The starting design is a 126-residue nanobody that rests all three CDR loops against a NosL family protein from Campylobacterota.

Target sequence: MFKLLISSLTVLLLAGCQNITPEVKTDKKTAPAKTRVEKSEAQKTMQKHPMQKPMMHKMFQSVDKKDAILVQTGPNKEHCAMCGMNLIKFYKTSHAAKLNGKNIQYCSLHCLTEHINEGAELENPMVVDVDSLKFIPVTEAFYVVGSDVPETMSPVSKYAFKNLDLAKAFQKKHGGKIVDFYSAWQEAKKDFQK

Starting nanobody: QVQLQESGGGLVQAGGSLRLSCAASGRTDFIQRYGWYRQAPGKEREFVATIRRNGGTNYADSVKGRFTISRDNAKNTVYLQMNSLKPEDTAVYYCAAMDFVLATYLTGGEKDYNYWGQGTQVTVSS

This is the structural model for those sequences.
């Protein structure tokens, strides 16, 4: 659960949002060191005990690195081709396709859609099956659209399953509607409408 | 499923013009490219023109400068304006559409297209 979304980002806080960023000034540095924060009084207690680490700071979309399949090559292979977000952290919403013979990977259907809107002629579109963590053709996927599990780059979740019974179990637990890729893609296209 | 229906063919004298239409229906949102192909008697079907989702176009050398492909997204219709027609343009003209969800390992040829219309005859008399 993500009640620690805060603890991961900040966190040291300037509340959040988007940073103050800063930073048009100072030498306009771009990378603020990140935001720091929150380490609190705990600072001294830590050195003594096998403290229970803050354990549940995983987004549902994340997997261990060994379980993520990265289809891209080169120095940016772990990053979404459109927005640069980490493909291991946002793995369970990941999509892939080929463009001009090269494998391209996206953190979500949002970014695949953005690439198509920019004129890319993709082929062989694939999506991560939430259960097996393998890529499957989008035509073989059952998408659960609109569950209460957070999405990547979009306000409406669209998690994909190869097995319909597992999609139904996810739907029963988290809500949403089981639909095919066409309908999930119509939902994703709404991210680009005013 | 996508269905394509061509219209606008007919008989025309050399030097004349015709405008072909291709009306698309069904799940047309998946289509990333439309094309026109033609087949003359006794010949293999050959490429004429394509238009991509972003509006980019490409033409066979034999028709460059004479033919223009365009589309009207509100009507889901693709057009082929054919000017300065020659007897060798005589053929059945086919509209084709490529669905990006079904695309695998594009070859650059007509096998990349998943949907085809029934064709419309164009005859250019000398």
């Amino acid at each position: 659960m993500f009640k620690l979304l805060i603890s991961s980002l900040t966190v040291l806080l300037l509340a959040g949002c988007q940073n103050i960023t800063p930073e048009v000034k100072t030498d306009k540095k771009t990378a603020p060191a990140k935001t720091r924060v929150e380490k609190s009084e705990a600072q001294k207690t830590m050195q003594k005990h096998p403290m229970q680490k803050p354990m549940m700071h995983k987004m549902f979309q994340s997997v261990d690195k060994k379980d993520a399949i990265l289809v891209q090559t080169g120095p940016n292979k772990e990053h979404c081709a459109m927005c640069g977000m980490n493909l291991i952290k946002f793995y369970k919403t990941s999509h892939a396709a080929k463009l001009n013979g090269k494998n391209i990977q996206y953190c979500s259907l949002h970014c695949l859609t953005e690439h198509i809107n920019e004129g890319a002629e993709l082929e062989n579109p694939m999506v991560v099956d939430v259960d097996s963590l393998k890529f499957i053709p989008v035509t073989e996927a059952f998408y659960v659209v609109g569950s209460d599990v957070p999405e990547t780059m979009s306000p409406v979740s669209k998690y994909a399953f190869k097995n319909l019974d597992l999609a139904k179990a996810f739907q029963k637990k988290h809500g949403g509607k089981i639909v095919d890729f066409y309908s999930a893609w119509q939902e994703a296209k709404k991210d680009f409408q005013k | 499923q996508v269905q394509l229906q061509e219209s606008g063919g007919g008989l025309v004298q050399a030097g004349g013009s015709l405008r072909l239409s291709c009306a698309a229906s069904g799940r047309t949102d998946f289509i990333q490219r439309y094309g026109w192909y033609r087949q003359a008697p006794g010949k293999e079907r050959e490429f004429v023109a394509t238009i991509r989702r972003n509006g980019g176009t490409n033409y066979a050398d034999s028709v460059k400068g004479r033919f223009t492909i365009s589309r009207d997204n509100a009507k889901n219709t693709v057009y082929l304006q054919m000017n300065s027609l020659k007897p060798e343009d005589t053929a059945v003209y086919y509209c084709a559409a490529m669905d990006f969800v079904l695309a695998t390992y594009l070859t650059g040829g007509e096998k990349d297209y998943n949907y085809w219309g029934q064709g419309t005859q164009v005859t250019v008399s000398s």

Residues are numbered sequentially along each chain, not by an antibody scheme. The nanobody's CDR1 reaches the target's helical patch around F181, Y182 and W185, CDR2 lies near the target loop from G119 to P125, and CDR3 spans both. Every structure and outcome here is predicted by computation; none is measured. Each variant is made from, and compared with, the best design so far, called the template.

## Variant 1

Problem. Nanobody R27 forms a salt bridge with target D180 and lies against Y182, while nanobody D29 hydrogen-bonds to target Q186 and pairs with K189. What do R27→N and D29→S do together?

Solution. They bring a large predicted loss, with no reliable pose. Both replacements are shorter and neutral, so the missing salt bridges are a likely cause, though the two effects cannot be separated.

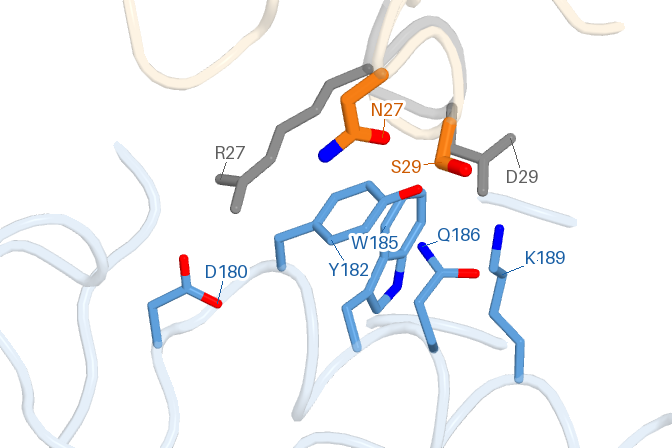
R27→N and D29→S are overlaid on the template's pose, with old side chains gray, new ones orange, and target D180, Y182, Q186 and K189 blue. Only one of the repeated predictions is pictured each time, with dashes for its possible hydrogen bonds; only those that persist from model to model count as bonds in the text.

## Variant 2

Problem. Q32 touches target E121 and hydrogen-bonds to the L122 backbone. L106 rests on target E123 and makes a backbone hydrogen bond to it. How do Q32→T and L106→Y fare?

Solution. The calculation strongly disfavors them and cannot place the nanobody with confidence. Threonine may fall short of the target backbone, or tyrosine may crowd the loop.

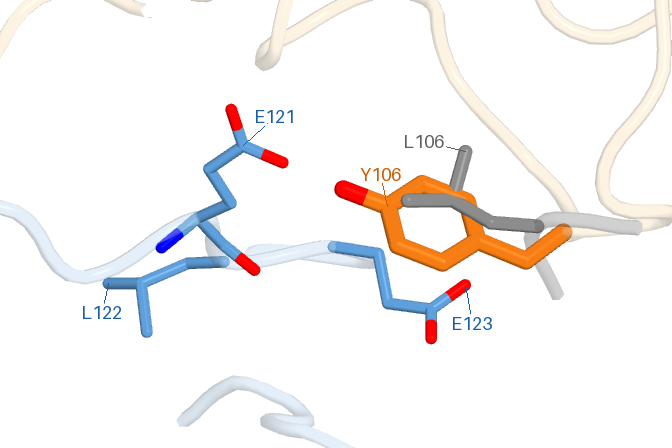
L106→Y is overlaid on the template's pose beside target E121, L122 and E123.

## Variant 3

Problem. A103 sits against target E123 and shares a backbone-to-backbone hydrogen bond with N124. What follows from A103→H?

Solution. The predicted loss is large, and the binding mode becomes uncertain. Paired backbones lie close together, probably leaving too little room for a ring.

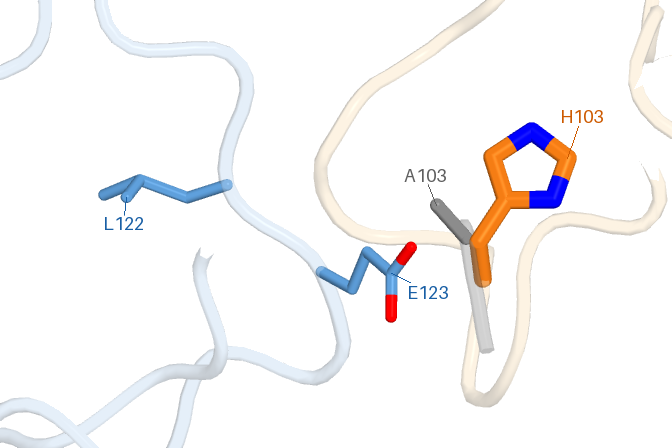
A103→H is shown with target L122 and E123.

## Variant 4

Problem. F100 nestles among target I116, P125, F181 and W185. What is the effect of F100→Y?

Solution. It is strongly disfavored by the calculation, and no dependable pose emerges. The only addition is a hydroxyl, which likely finds neither space nor a hydrogen-bond partner in this hydrophobic pocket.

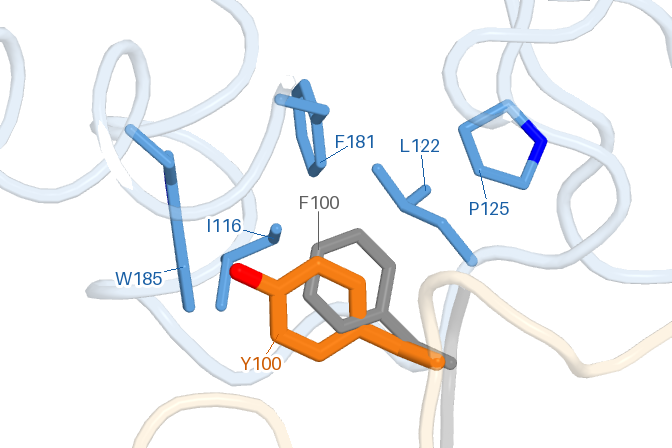
F100→Y is overlaid on the template's pose among target I116, P125, F181 and W185.

## Variant 5

Problem. How does F100→L fare in the same target pocket of I116, P125, F181 and W185?

Solution. This is a predicted loss, milder than with tyrosine but again without a trustworthy pose. Leucine keeps the nonpolar character, yet probably fills the pocket less well than a flat ring.

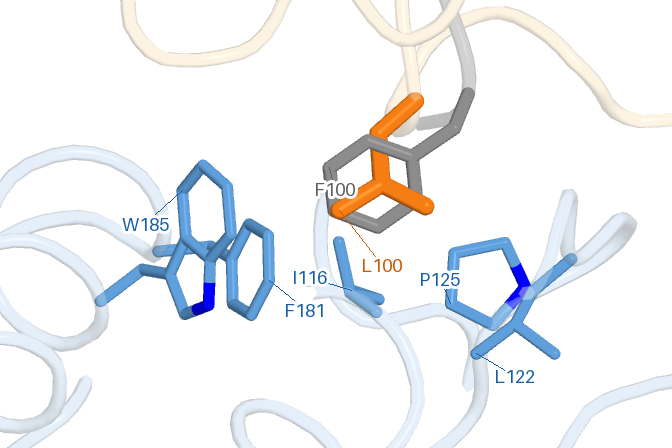
F100→L is shown among target I116, P125, F181 and W185.

## Variant 6

Problem. R27 contacts target D180 and Y182, and A103 contacts target E123 and the N124 backbone. What comes of R27→H with A103→V?

Solution. The pair is disfavored by the calculation, and its placement is unresolved. Histidine is shorter than arginine and mostly uncharged, while branched valine may hinder the backbone pairing. Either could be responsible.

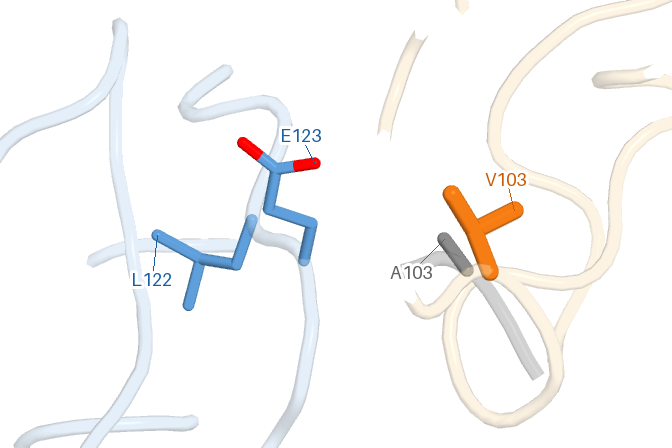
A103→V appears beside target L122 and E123.

## Variant 7

Problem. Q32 meets target E121 and the L122 backbone, while V101 leans on target F181. What do Q32→L and V101→L yield?

Solution. They yield a large predicted loss and no well-defined complex. Leucine cannot make glutamine's side-chain hydrogen bond, and at 101 its shape may fit poorly, but neither substitution is tested alone.

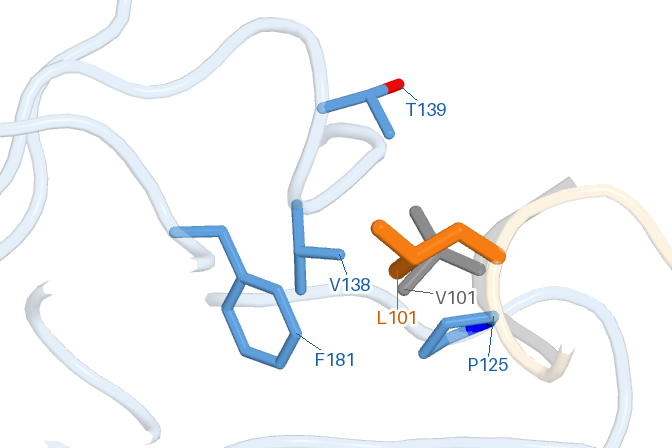
V101→L is shown with target P125, V138, T139 and F181.

## Variant 8

Problem. F30 lies against target F181, Y182 and W185. L106 has both packing and a backbone hydrogen bond with target E123. What happens with F30→Y and L106→S?

Solution. The calculation favors this variant, which becomes the template. Y30 keeps all three aromatic neighbors and adds a hydrogen bond to the target Y182 backbone. S106 gives up the packing but retains the backbone bond. Nanobody F100 gains contact with target L122 and a backbone pairing with N124, and V101 reaches target P125. The added hydrogen bonds may help, as may a small polar residue beside acidic E123, but credit belongs to the pair.

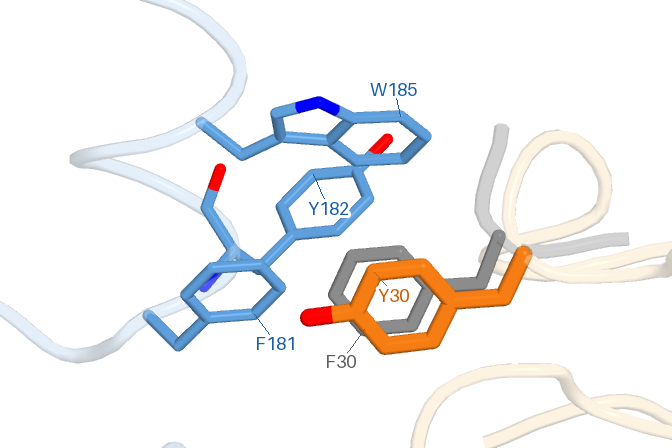
F30→Y is shown against target F181, Y182 and W185.

## Variant 9

Problem. M98, in CDR3, only grazes target E123. What does M98→I do?

Solution. It gives a predicted gain and joins the template. I98 has no lasting contact with the target, so contacts do not explain the result. A stiffer, beta-branched side chain might help shape CDR3.

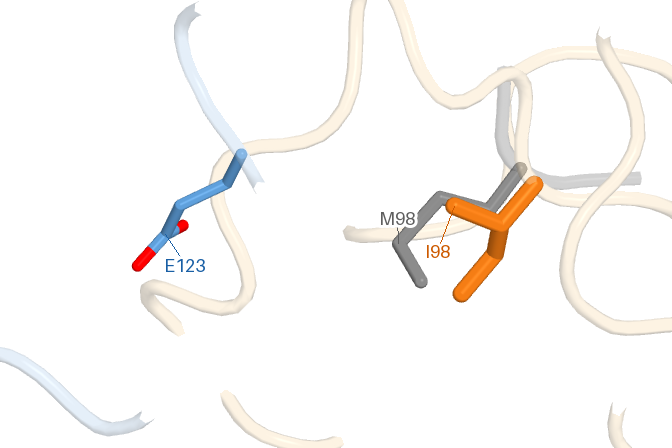
M98→I is shown with target E123.

## Variant 10

Problem. R27 still pairs with target D180 and rests on Y182. How does R27→F compare?

Solution. A large predicted loss follows, with no credible pose. Phenylalanine could in principle pack against tyrosine, so the result suggests that arginine's charge or flexible reach matters here.

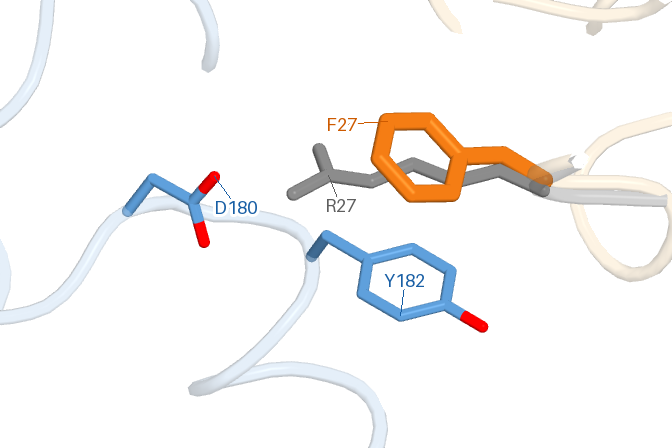
R27→F is overlaid on the template's pose near target D180 and Y182.

## Variant 11

Problem. Y30 touches target F181, Y182 and W185 and bonds to the Y182 backbone. Nanobody N114, in CDR3, has no stable target contact. What results from Y30→V with N114→H?

Solution. The pair is favored by the calculation, and both substitutions carry forward. V30 touches only target Y182, H114 makes no steady contact, and nanobody V101 loses target P125. This sparser packing does not account for the gain. Either substitution might improve the conformation of its loop.

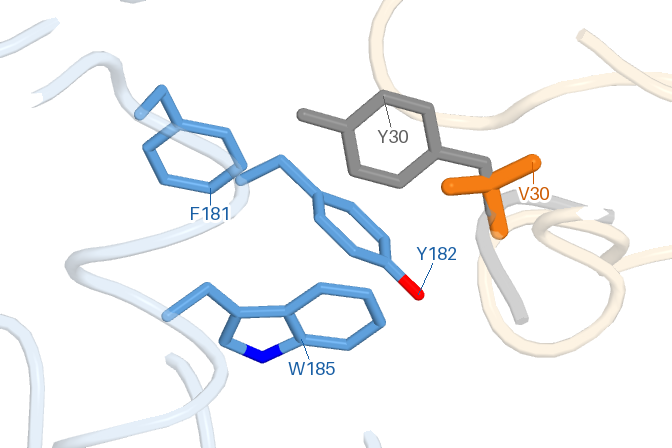
Y30→V appears beside target F181, Y182 and W185.

## Variant 12

Problem. V101 rests on target F181. What is the effect of V101→I?

Solution. The result is a predicted gain, and I101 enters the template. It still touches target F181, while nanobody D29 and F100 lose their packing against target K189 and P125, respectively. No new contact explains the gain, but isoleucine keeps valine's branching and adds a carbon, which may cover the nonpolar surface better.

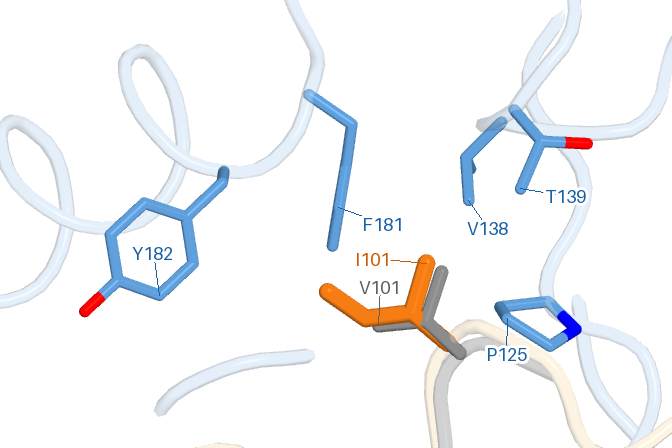
V101→I is shown with target P125, V138, T139, F181 and Y182.

## Variant 13

Problem. I101 now sits against target F181. How does I101→A fare?

Solution. The calculation strongly disfavors it. A101 touches target F181 and Y182, and nanobody F100 gains target L112 and P125. The loop may shift toward the vacated space, but a methyl group probably cannot replace isoleucine's buried bulk. More neighbors need not mean a better fit.

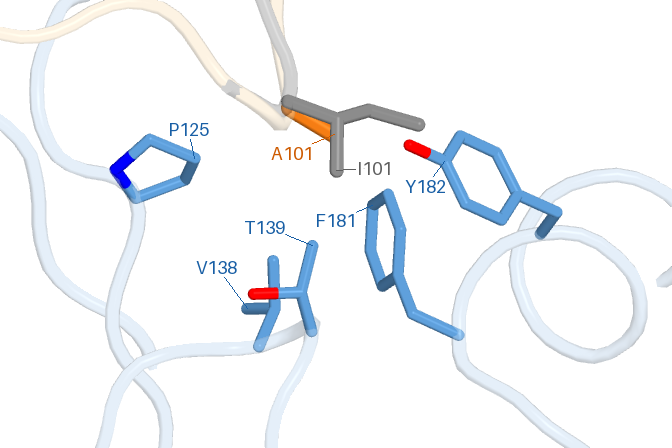
I101→A is shown with target P125, V138, T139, F181 and Y182.

## Variant 14

Problem. I101 contacts target F181, and T104 just brushes target E123 and N124. What happens when I101→A is combined with T104→R?

Solution. Together they give a large predicted loss. A101 again meets target F181 and Y182, while R104 only skims target E123, N124, P137 and T139. Nanobody D29 loses its hold on target Y182 and W185, as nanobody D99 takes up Y182 and V30 reaches W185. Alanine alone is enough for a large loss, and arginine, forming no salt bridge, does not rescue it.

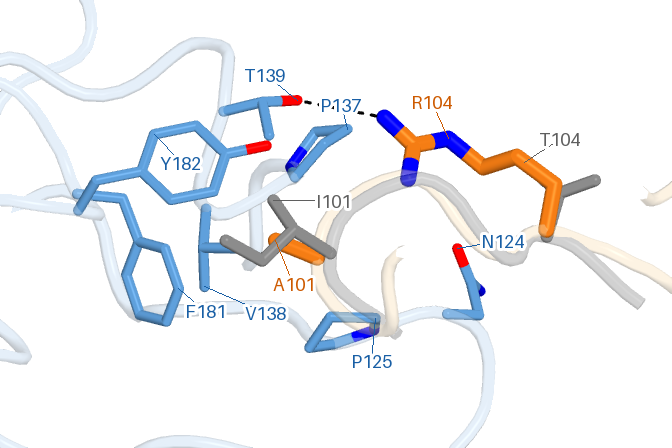
I101→A and T104→R are shown with target N124, P137, T139, F181 and Y182.

## Variant 15

Problem. V30 touches target Y182, and T104 lies at the fringe of target E123 and N124. What do V30→Y and T104→R do?

Solution. This variant is strongly disfavored by the calculation. Y30 spans target F181, Y182 and W185, and R104 packs against target N124. Nanobody R27 regains a salt bridge to target D180 that the template lacks, and F100 regains target P125. These additions do not explain the loss. Since tyrosine at 30 appears in earlier templates, arginine may be the burden, but its role is not isolated.

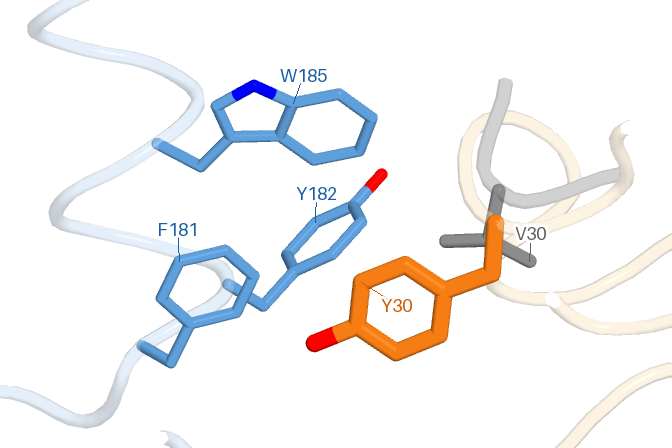
V30→Y is shown against target F181, Y182 and W185.

## Variant 16

Problem. Q32 lies on target E121 and bonds to the L122 backbone, while N54, in CDR2, touches target G119. What follows from Q32→H and N54→Q?

Solution. The outcome is a predicted loss. H32 and Q54 keep their packing partners, but the bond to target L122 disappears, and nanobody R53 leaves target I116. The missing hydrogen bond is a plausible cause, although the longer Q54 could also disturb CDR2.

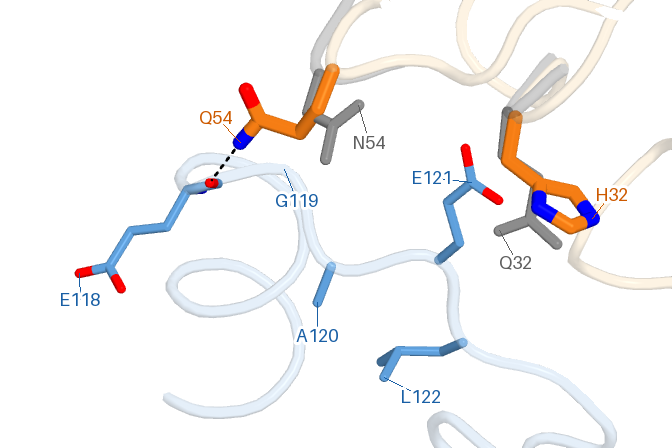
Q32→H and N54→Q are shown along target E118 to L122.

## Variant 17

Problem. V30 rests on target Y182, and Y105 has only a glancing contact with target E123. How do V30→F and Y105→G fare?

Solution. They produce a large predicted loss. F30 contacts target F181, Y182 and W185, and G105 makes a backbone hydrogen bond to target E123. Nanobody R27, D29 and F100 gain contacts with target D180, K189 and L122, respectively, but D29 loses its hydrogen bond and packing with target Y182. The ring may displace D29, or glycine may make CDR3 too flexible.

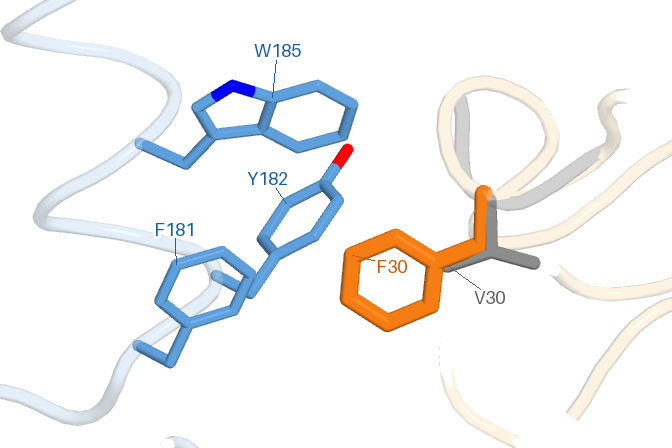
V30→F is shown near target F181, Y182 and W185, with the template overlaid on the variant's pose.

## The final design

The overall best is variant 12, a large predicted gain over the start. Its net substitutions are F30→V, M98→I, V101→I, L106→S and N114→H.

Final nanobody: QVQLQESGGGLVQAGGSLRLSCAASGRTDVIQRYGWYRQAPGKEREFVATIRRNGGTNYADSVKGRFTISRDNAKNTVYLQMNSLKPEDTAVYYCAAIDFILATYSTGGEKDYHYWGQGTQVTVSS

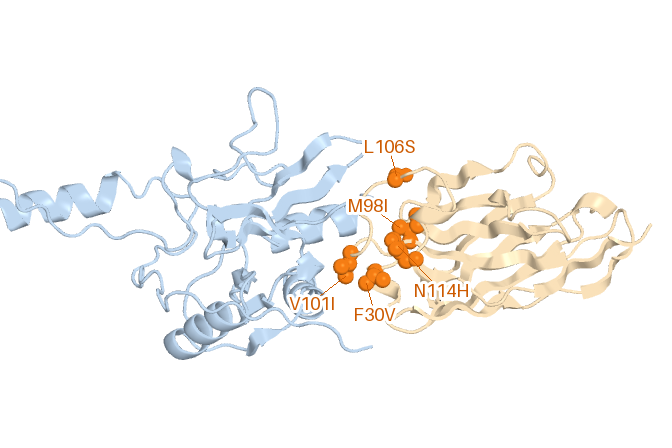
The final complex shows the target in pale blue and the nanobody in pale orange, with side chains that differ from the start as orange spheres.

## What this target wants

The predictions favor a hydrophobic CDR3 center, with phenylalanine at 100 against target I116, F181 and W185, and isoleucine at 101 on F181. Beside them, a small alanine at 103 suits the backbone pairing with target N124.

Around that center they favor polar and charged residues. Nanobody R27 lies on target Y182, and D29 engages target Y182, W185, Q186 and K189. Nanobody Q32 bonds to the target L122 backbone, while R33, R52 and R53 gather around acidic target E121, though these arginines are untested. Valine at 30, serine at 106 and histidine at 114 are favored only as members of pairs, whereas isoleucine at 98 is favored alone, without steady target contact.

The calculations argue against tyrosine or leucine at 100, alanine at 101, histidine at 103 and phenylalanine at 27. Every pair that replaces D29 or Q32, or introduces R104 or G105, is also disfavored. Added contacts alone are a poor guide: the predictions favor closely fitted nonpolar side chains at the center, with the polar rim preserved.